Interviewer: What is the target?

Designer: An ATP-binding protein from Streptomyces.

Interviewer: And where is the site?

Designer: On a mostly helical surface with an adjoining loop. The binder is a 66-residue minibinder that lays two helices against it. Every structure and every effect on binding here is computed rather than measured.

Interviewer: The target sequence is: MTAGEARDTVRHLLDGHYAARGGPSGTEVADALLVTSELVTNANRHGGGLTAFSAHVVHGELMLQITDRSPLSPHVLEAERSTPGGFGWALASRLCRTLYVRPLPDGSGKTIVACLPL

The starting binder is: MKKLKKKKKELLKEYKKLRKKWQKIYNKFPDPAEEDIQFDNFAKKAHKIQREIFKVEEEEEKEKKR

Co-folded model of the target and the binder:
């Protein structure tokens, strides 16, 4: 799954969410799409490939789950927030209300869980 | 320091302007292919602004440790 395909999935989900609430929100869609792009691109370029993607609206928040093939946490590469190769995780951390890593039980990869306010 | 706080405030204003500009384009271009091109332009500018904000926050942390 490309970052563009993931953005399209999130866009359709959010369009439905805001239609039910009487129209589009201002700028929350921009942040949601940006975080989606960064996390999916990170999974494909640095995580050994995206293996699962889900997006849901839960209690007025967008919940993203991005699974890849690397058991290494993104913050290992961004441990000193000034590291150039890791700015996507730092960006997601700034924009998300909640952001954490859930290693797969068998060590075959990880799931990143990101929650953004809507 | 007052200078760092002012710089951060100005960068946050630039980011908000960028988001509003992109939102207007998003509303006009429902075609996914065209939206992706415009989103790439937005994302590049957004990353630059956010990186500058990150630098200001690092300097703020250094000032607190003095």
């Amino acid at each position: 799954m490309t970052a563009g395909e993931a953005r399209d999935t999130v866009r359709h989900l959010l369009d439905g969410h805001y239609a039910a609430r009487g129209g589009p929100s201002g700028t929350e869609v921009a942040d949601a799409l940006l975080v989606t792009s960064e996390l999916v691109t990170n999974a494909n370029r640095h995580g050994g490939g995206l293996t699962a993607f889900s997006a849901h609206v839960v209690h007025g928040e967008l919940m993203l789950q991005i699974t890849d093939r690397s058991p290494l946490s993104p913050h290992v590469l961004e441990a000193e927030r000034s590291t150039p190769g890791g700015f996507g995780w730092a960006l997601a951390s700034r924009l998300c209300r909640t952001l954490y890593v859930r290693p797969l039980p068998d060590g075959s990869g990880k799931t990143i869980v990101a929650c953004l306010p809507l | 320091m007052k200078k760092l706080k002012k710089k951060k405030k100005e960068l946050l204003k630039e980011y908000k302007k960028l988001r509003k500009k992109w939102q207007k384009i998003y509303n006009k271009f429902p075609d996914p292919a065209e939206e992706d091109i415009q989103f790439d332009n937005f994302a590049k500018k957004a990353h630059k602004i956010q990186r500058e904000i990150f630098k200001v926050e690092e300097e703020e942390e250094k000032e607190k440790k003095r």

Classify the predicted effect of Pro30Gly + Phe42Ala + Ile53Tyr on affinity: enhancing, neutral or detrimental?

Designer: Strongly detrimental, with no reliable pose. In the binder, Phe42 rested on the target's Ala30 and Leu34, Ile53 grazed its Arg94, and loop residue Pro30 had no steady contact. Lost hydrophobic packing or a floppier loop could be responsible, but the mutations can't be separated.

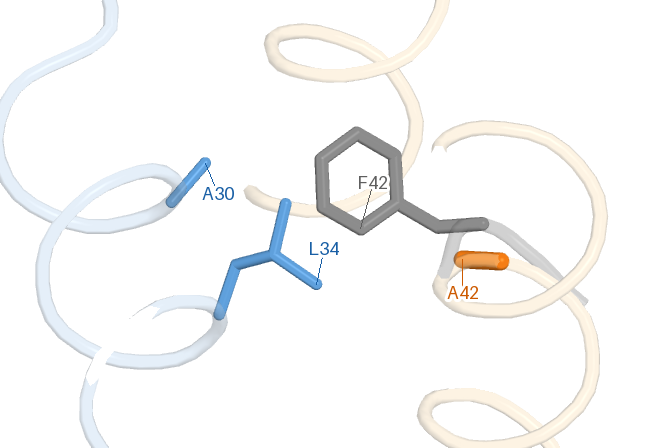
Phe42Ala beside target Ala30 and Leu34, with the old side chain gray, the new one orange and target residues blue. The close-ups each come from a single predicted structure, whose polar contacts are dashed; the discussion ignores those that don't recur across predictions.

Interviewer: Would the starting binder be expected to bind better or worse after Arg19Pro + Phe39Ile + Ala43Val?

Designer: Far worse, apparently, again without a trustworthy pose. Arg19, in the first helix, bonded to the target's Thr27 and Asp31. Phe39, in the second, lay against its Arg7, Leu33, Leu34 and Ser37, while Ala43 brushed Leu34. Proline disrupts helices and the other two replacements suit them poorly, so the fold itself may suffer.

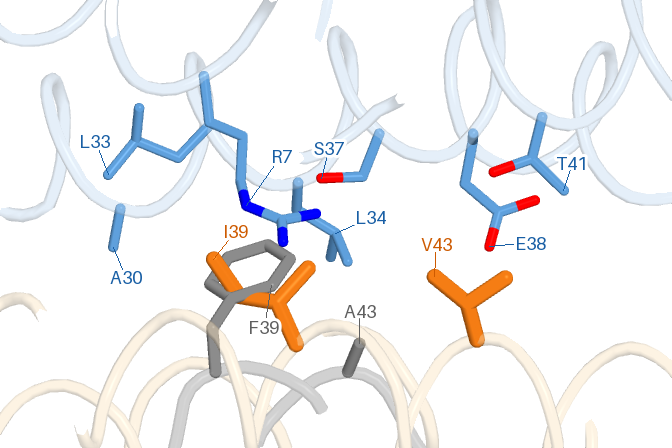
Phe39Ile and Ala43Val near target Arg7, Leu33, Leu34 and Ser37.

Interviewer: Is Arg19Asn worth synthesizing if my goal is tighter binding?

Designer: Probably not; predicted binding looks unchanged. Asparagine gives up the hydrogen bond to the target's Thr27 and the salt bridge to Asp31, but sits against Thr27 and Ala30. Those polar bonds seem dispensable in this setting.

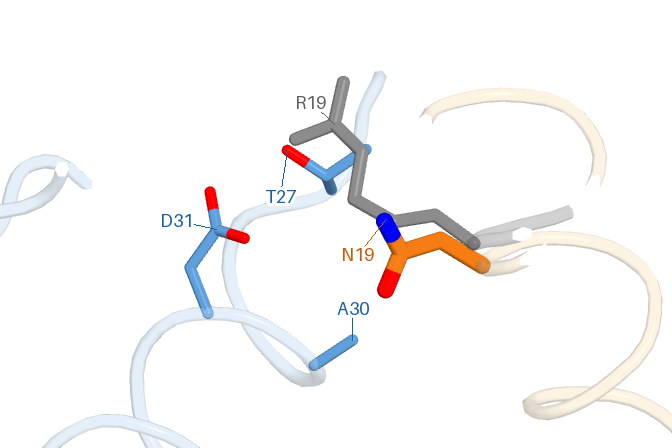
Arg19Asn with target Thr27, Ala30 and Asp31.

Interviewer: What happens to binding with Ala43Arg + Ile53Leu + Glu58Tyr?

Designer: It is predicted to go up, making this the running best. Where alanine barely reached, Arg43 lies along the target's Leu34 and forms a salt bridge with its Glu38. Leu53 settles against target Arg94, and position 58 makes no steady contact either way. Arginine's long stem and charged tip suit a hydrophobic residue beside an acid, though it can't take sole credit.

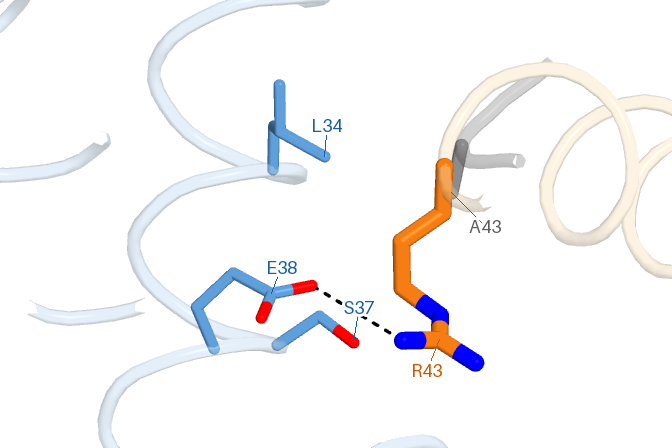
Ala43Arg with target Leu34, Ser37 and Glu38.

Interviewer: Is Pro32Lys, added to that, predicted to bind more strongly?

Designer: Yes, it appears to, and it is carried forward. Neither residue touches the target steadily. The binder's Glu34 gains contact with target Arg11, while its Glu35 and Asp36 lose salt bridges to it, so the contacts don't explain the gain. Lysine may simply suit this end of the second helix better.

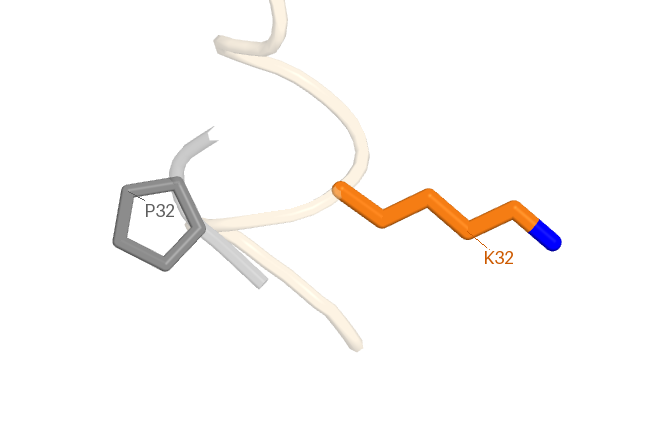
Pro32Lys, with the old binder laid onto the new pose and no target residue close enough to draw.

Interviewer: How would you classify the predicted effect of Gln23Leu + Leu53Trp + Glu57Lys?

Designer: Detrimental. Gln23 hydrogen-bonded to the target's backbone at Val29 and Ala30, whereas leucine only leans on its Gly26 and Thr27. Trp53 keeps contact with target Arg94, but Lys57 loses glutamate's salt bridge to it. Either polar loss could matter.

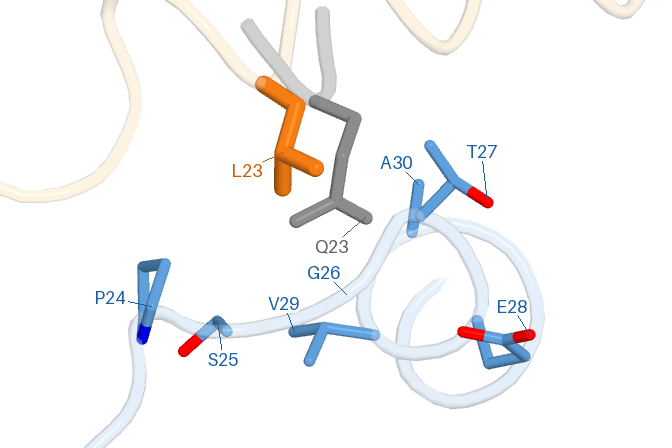
Gln23Leu with target Gly26, Thr27, Val29 and Ala30.

Interviewer: Better or worse after Leu12Phe + Phe39Ala + Arg43Gln?

Designer: Much worse, by the prediction. Ala39 loses the ring's hold on the target's Arg7, Leu33, Leu34 and Ser37, and Gln43 can't keep the salt bridge to its Glu38. Phe12 presses on target Arg94, which leucine only skimmed. Stripping the middle of the interface is a plausible cause.

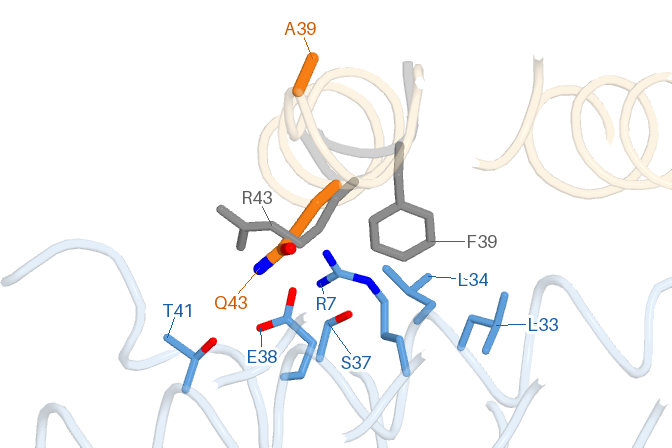
Arg43Gln and Phe39Ala with target Arg7, Leu33, Leu34, Ser37 and Glu38.

Interviewer: Would Phe42His + His47Leu + Gln50Val be worth making for tighter binding?

Designer: Probably not; computed binding is about level with the running best. His42 keeps the target's Leu34 but loses its Ala30. Leu47 trades a hydrogen bond to target Glu38 for contact with Leu91, and Val50 keeps glutamine's packing without its hydrogen bond to Arg94. Gains and losses may cancel.

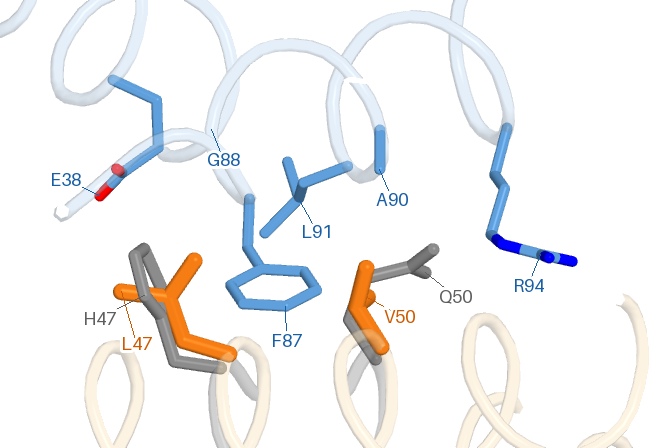
Gln50Val and His47Leu with target Glu38, Phe87, Ala90, Leu91 and Arg94.

Interviewer: What does Asn27Gly + His47Leu do to binding?

Designer: It likely goes up in the prediction, and both mutations stay. Leu47 still lies against the target's Glu38 and Phe87, without histidine's hydrogen bond. Gly27 drops a faint contact with target Pro24, while the binder's Gln23 gains contact there and bonds to the backbone of target Gly26. Leucine may suit the aromatic neighbor, or glycine may let the first helix settle.

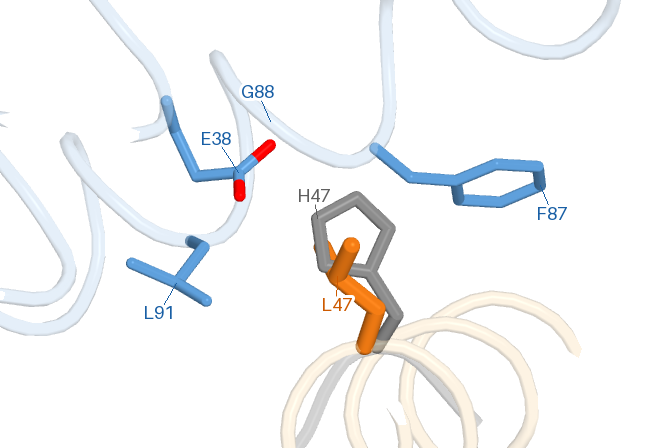
His47Leu with target Glu38, Phe87 and Leu91.

Interviewer: Is Leu12Phe + Lys16Glu predicted to bind more strongly?

Designer: No, it appears to bind far more weakly. Phe12 again meets the target's Arg94, and Glu16 loses lysine's contact with its Thr27. Such small changes hardly explain the drop. Glutamate may be unwelcome on this acidic stretch of the target, but Leu12Phe, now present in two large losses, is also suspect.

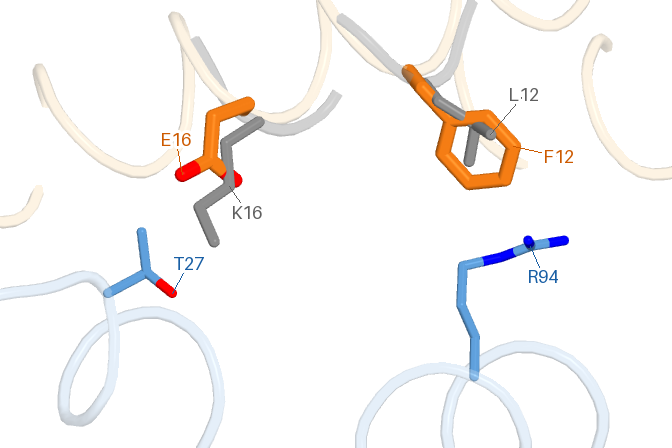
Leu12Phe and Lys16Glu with target Thr27 and Arg94.

Interviewer: Is Tyr15Asp + Arg19Tyr + Phe54Leu predicted to be enhancing, neutral or detrimental?

Designer: Severely detrimental, with no credible pose. Tyr15 lay against the target's Arg94, Arg19 bonded to its Thr27 and Asp31, and Phe54 touched its Arg81 and Phe87. An aspartate near the target's leucines could be costly, but without a pose that remains a guess.

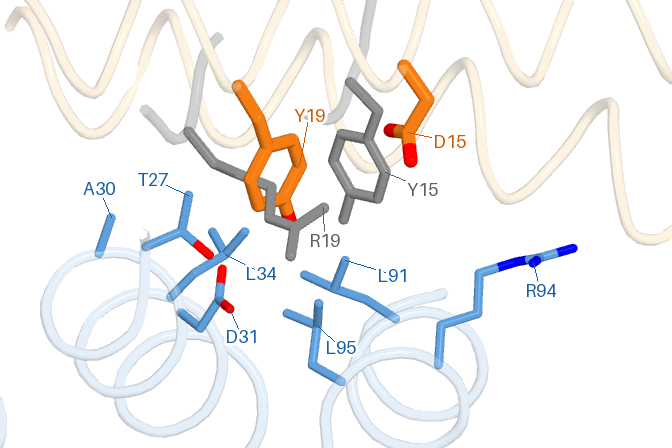
Arg19Tyr and Tyr15Asp near target Thr27, Asp31, Leu91, Arg94 and Leu95.

Interviewer: Should I expect better or worse binding after Tyr15Ile + Glu35Trp + Gln50Thr?

Designer: Neither; it is predicted to be similar. Ile15 leaves the target's Arg94 and just reaches its Leu91. Trp35 replaces a salt bridge to target Arg11 with packing on Arg11 and Leu33. Thr50 stays against Ala90 and Leu91 but loses the hydrogen bond to Arg94. None of the old residues seems indispensable.

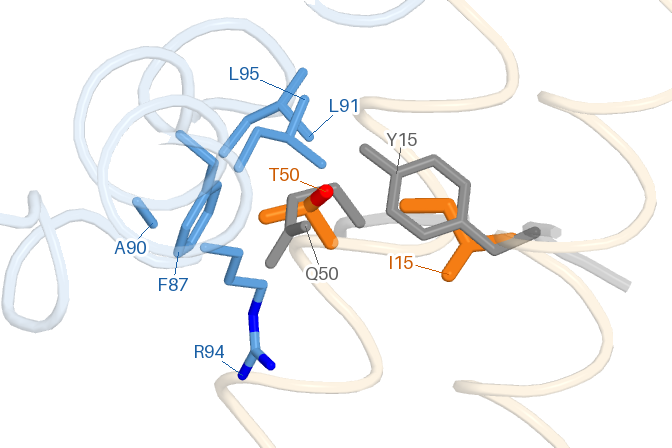
Gln50Thr and Tyr15Ile with target Ala90, Leu91, Arg94 and Leu95.

Interviewer: Is Tyr15Trp + Phe39Tyr worth synthesizing?

Designer: No, it is predicted to bind far worse. Yet Trp15 spreads from the target's Arg94 onto its Leu34, Leu91 and Leu95, and Tyr39 swaps packing on Leu33 for a hydrogen bond to its backbone. Meanwhile the binder's Lys16 and Gln23 lose contacts with the target loop. The extra bulk may displace the binder, or the hydroxyl may be poorly accommodated.

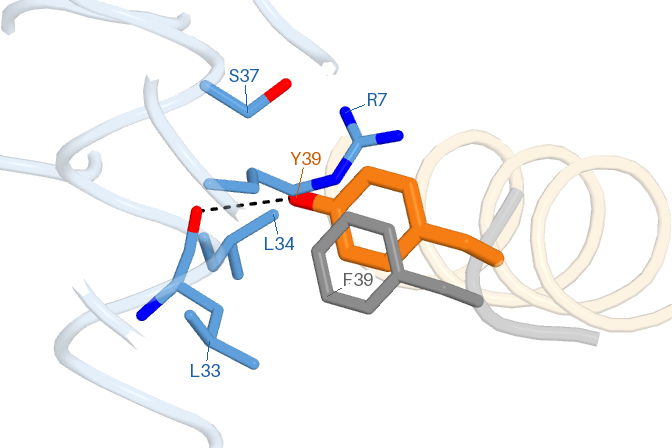
Phe39Tyr with target Arg7, Leu33, Leu34 and Ser37.

Interviewer: What becomes of binding with Lys32Trp + Phe42Ile?

Designer: Predicted binding falls sharply, and the pose shifts. In the running best, Lys32 forms a salt bridge with the target's Asp8; tryptophan instead lies across Asp8, Arg11 and His12. Ile42 loses the ring's contacts with target Ala30 and Leu34. Either the lost charge pair or the lost packing could unseat the binder.

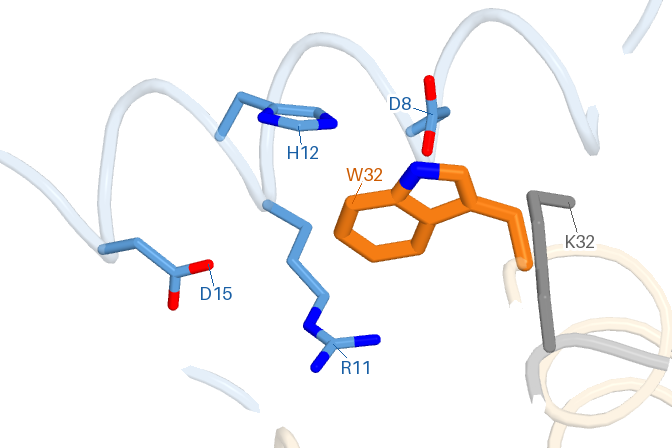
Lys32Trp with target Asp8, Arg11 and His12.

Interviewer: Is Arg19Lys predicted to bind more strongly?

Designer: No, it appears to bind more weakly. Lysine keeps the salt bridge to the target's Asp31 and adds contact with Ala30, but loses the hydrogen bond to Thr27. The binder's Lys16 and Phe54 also lose contacts. Asparagine gave up that same bond without a predicted cost, so the bond alone is no explanation.

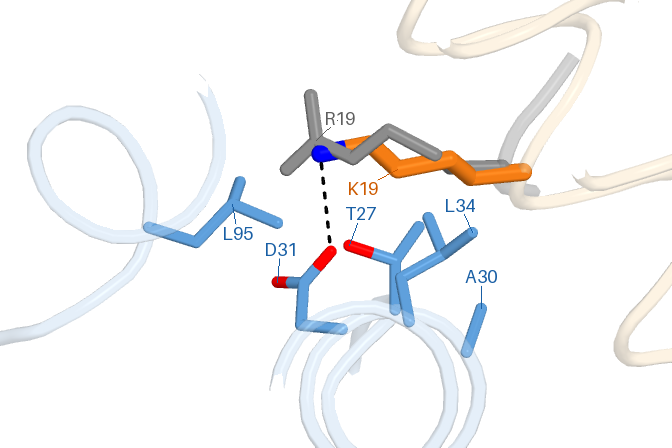
Arg19Lys with target Thr27, Ala30 and Asp31.

Interviewer: How do you classify the predicted effect of Trp22Leu + Lys45Gln + Gln50Val?

Designer: Enhancing, so this becomes the running best. Leu22 touches the target's Leu34 as well as Ala30, which tryptophan already reached. Val50 exchanges the hydrogen bond to target Arg94 for packing against it, keeping Ala90 and Leu91. Binder position 45 has no steady contact before or after. Compact hydrophobic side chains plausibly fit these surfaces better, though Gln50Val was also part of a neutral candidate.

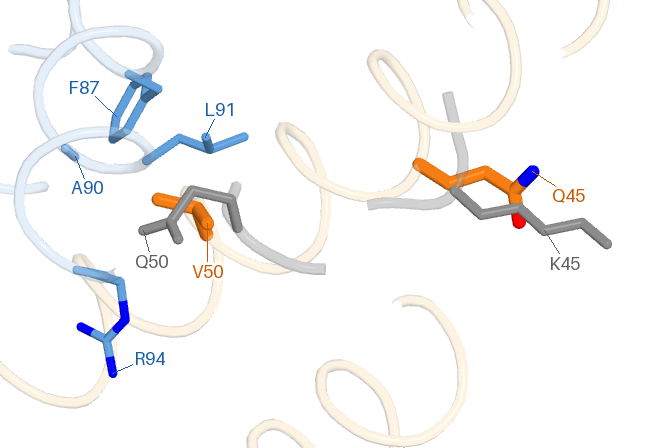
Gln50Val and Lys45Gln, with target Phe87, Ala90, Leu91 and Arg94.

Interviewer: On this new running best, would binding be better or worse after Arg19Lys?

Designer: Neither; the prediction is about the same, and arginine stays. Lysine again keeps the salt bridge to the target's Asp31 and loses the hydrogen bond to Thr27, this time trading contact with Leu95 for Leu34. The cost of this mutation seems to depend on its surroundings.

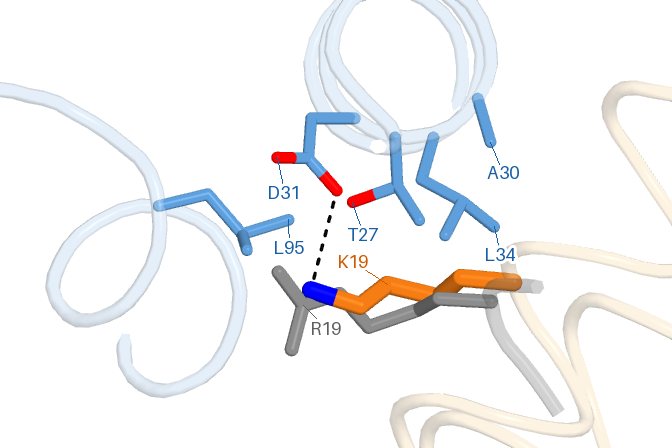
Arg19Lys with target Thr27, Asp31, Leu34 and Leu95.

Interviewer: Is Glu35Arg + Arg51Ala + Phe54Val worth making for tighter binding?

Designer: Yes, likely worth it: predicted binding improves, and all three are kept. Glu35 sat close to the target's Asp8, like charge against like, whereas Arg35 forms a salt bridge with it. Ala51 and Val54 still touch target Phe87 despite being smaller. The charge reversal is the clearest chemical gain, though no candidate isolates it.

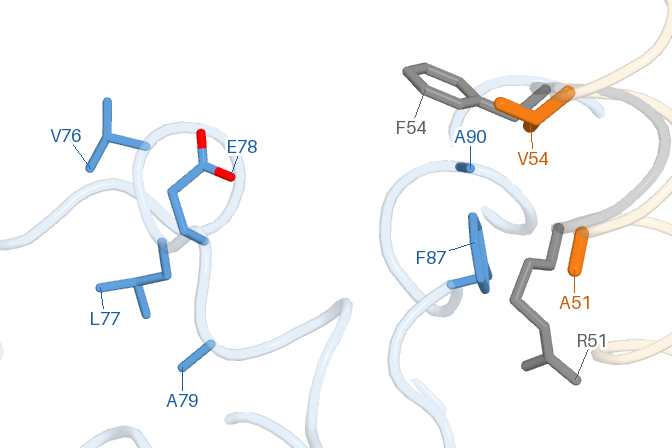
Phe54Val and Arg51Ala near target Phe87 and Ala90.

Interviewer: Which design is best overall?

Designer: That last candidate, which has a confidently modelled interface and is predicted to bind far better than the start. Its sequence is: MKKLKKKKKELLKEYKKLRKKLQKIYGKFPDKAERDIQFDNFRKQALKIVAELVKVEYEEEKEKKR

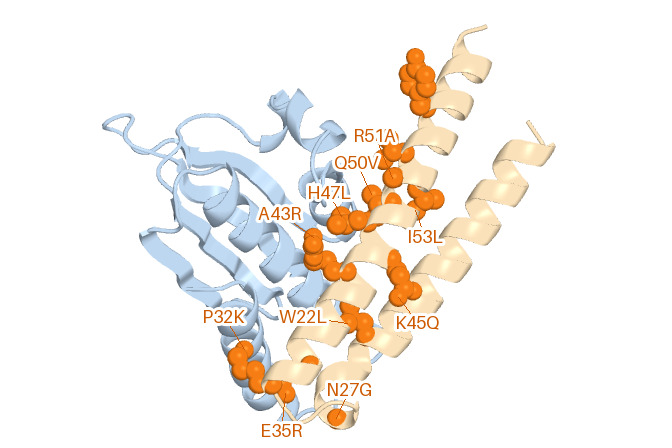
The final complex, with the target pale blue, the binder pale orange and side chains that differ from the start as orange spheres.

Interviewer: So what does this target want from a binder?

Designer: The predictions favor a hydrophobic center with matched charges around it. The binder's Phe39 covers the target's Leu33 and Leu34, and Leu22 meets its Ala30 and Leu34. Compact nonpolar residues at binder positions 47, 50, 51, 53 and 54 line the patch formed by target Phe87, Ala90, Leu91 and the stem of Arg94.

Around that center, the favored pairs are binder Lys32 and Arg35 with target Asp8, binder Arg43 with target Glu38, and binder Asp36 and Glu57 with target Arg7 and Arg94. The binder's Gln23 supplies hydrogen bonds to the target's backbone, and arginine is a safe choice at binder position 19, though not an essential one.

The predictions argue against replacing Phe39, putting alanine or isoleucine at 42, adding bulk at 12 or 15, placing acids at 15 or 16, or putting proline at 19. Each of those came with other mutations, so they are cautions rather than proven causes. Extra contacts alone don't ensure better predicted binding: side chains seem to do best when their size and charge match the surface they face.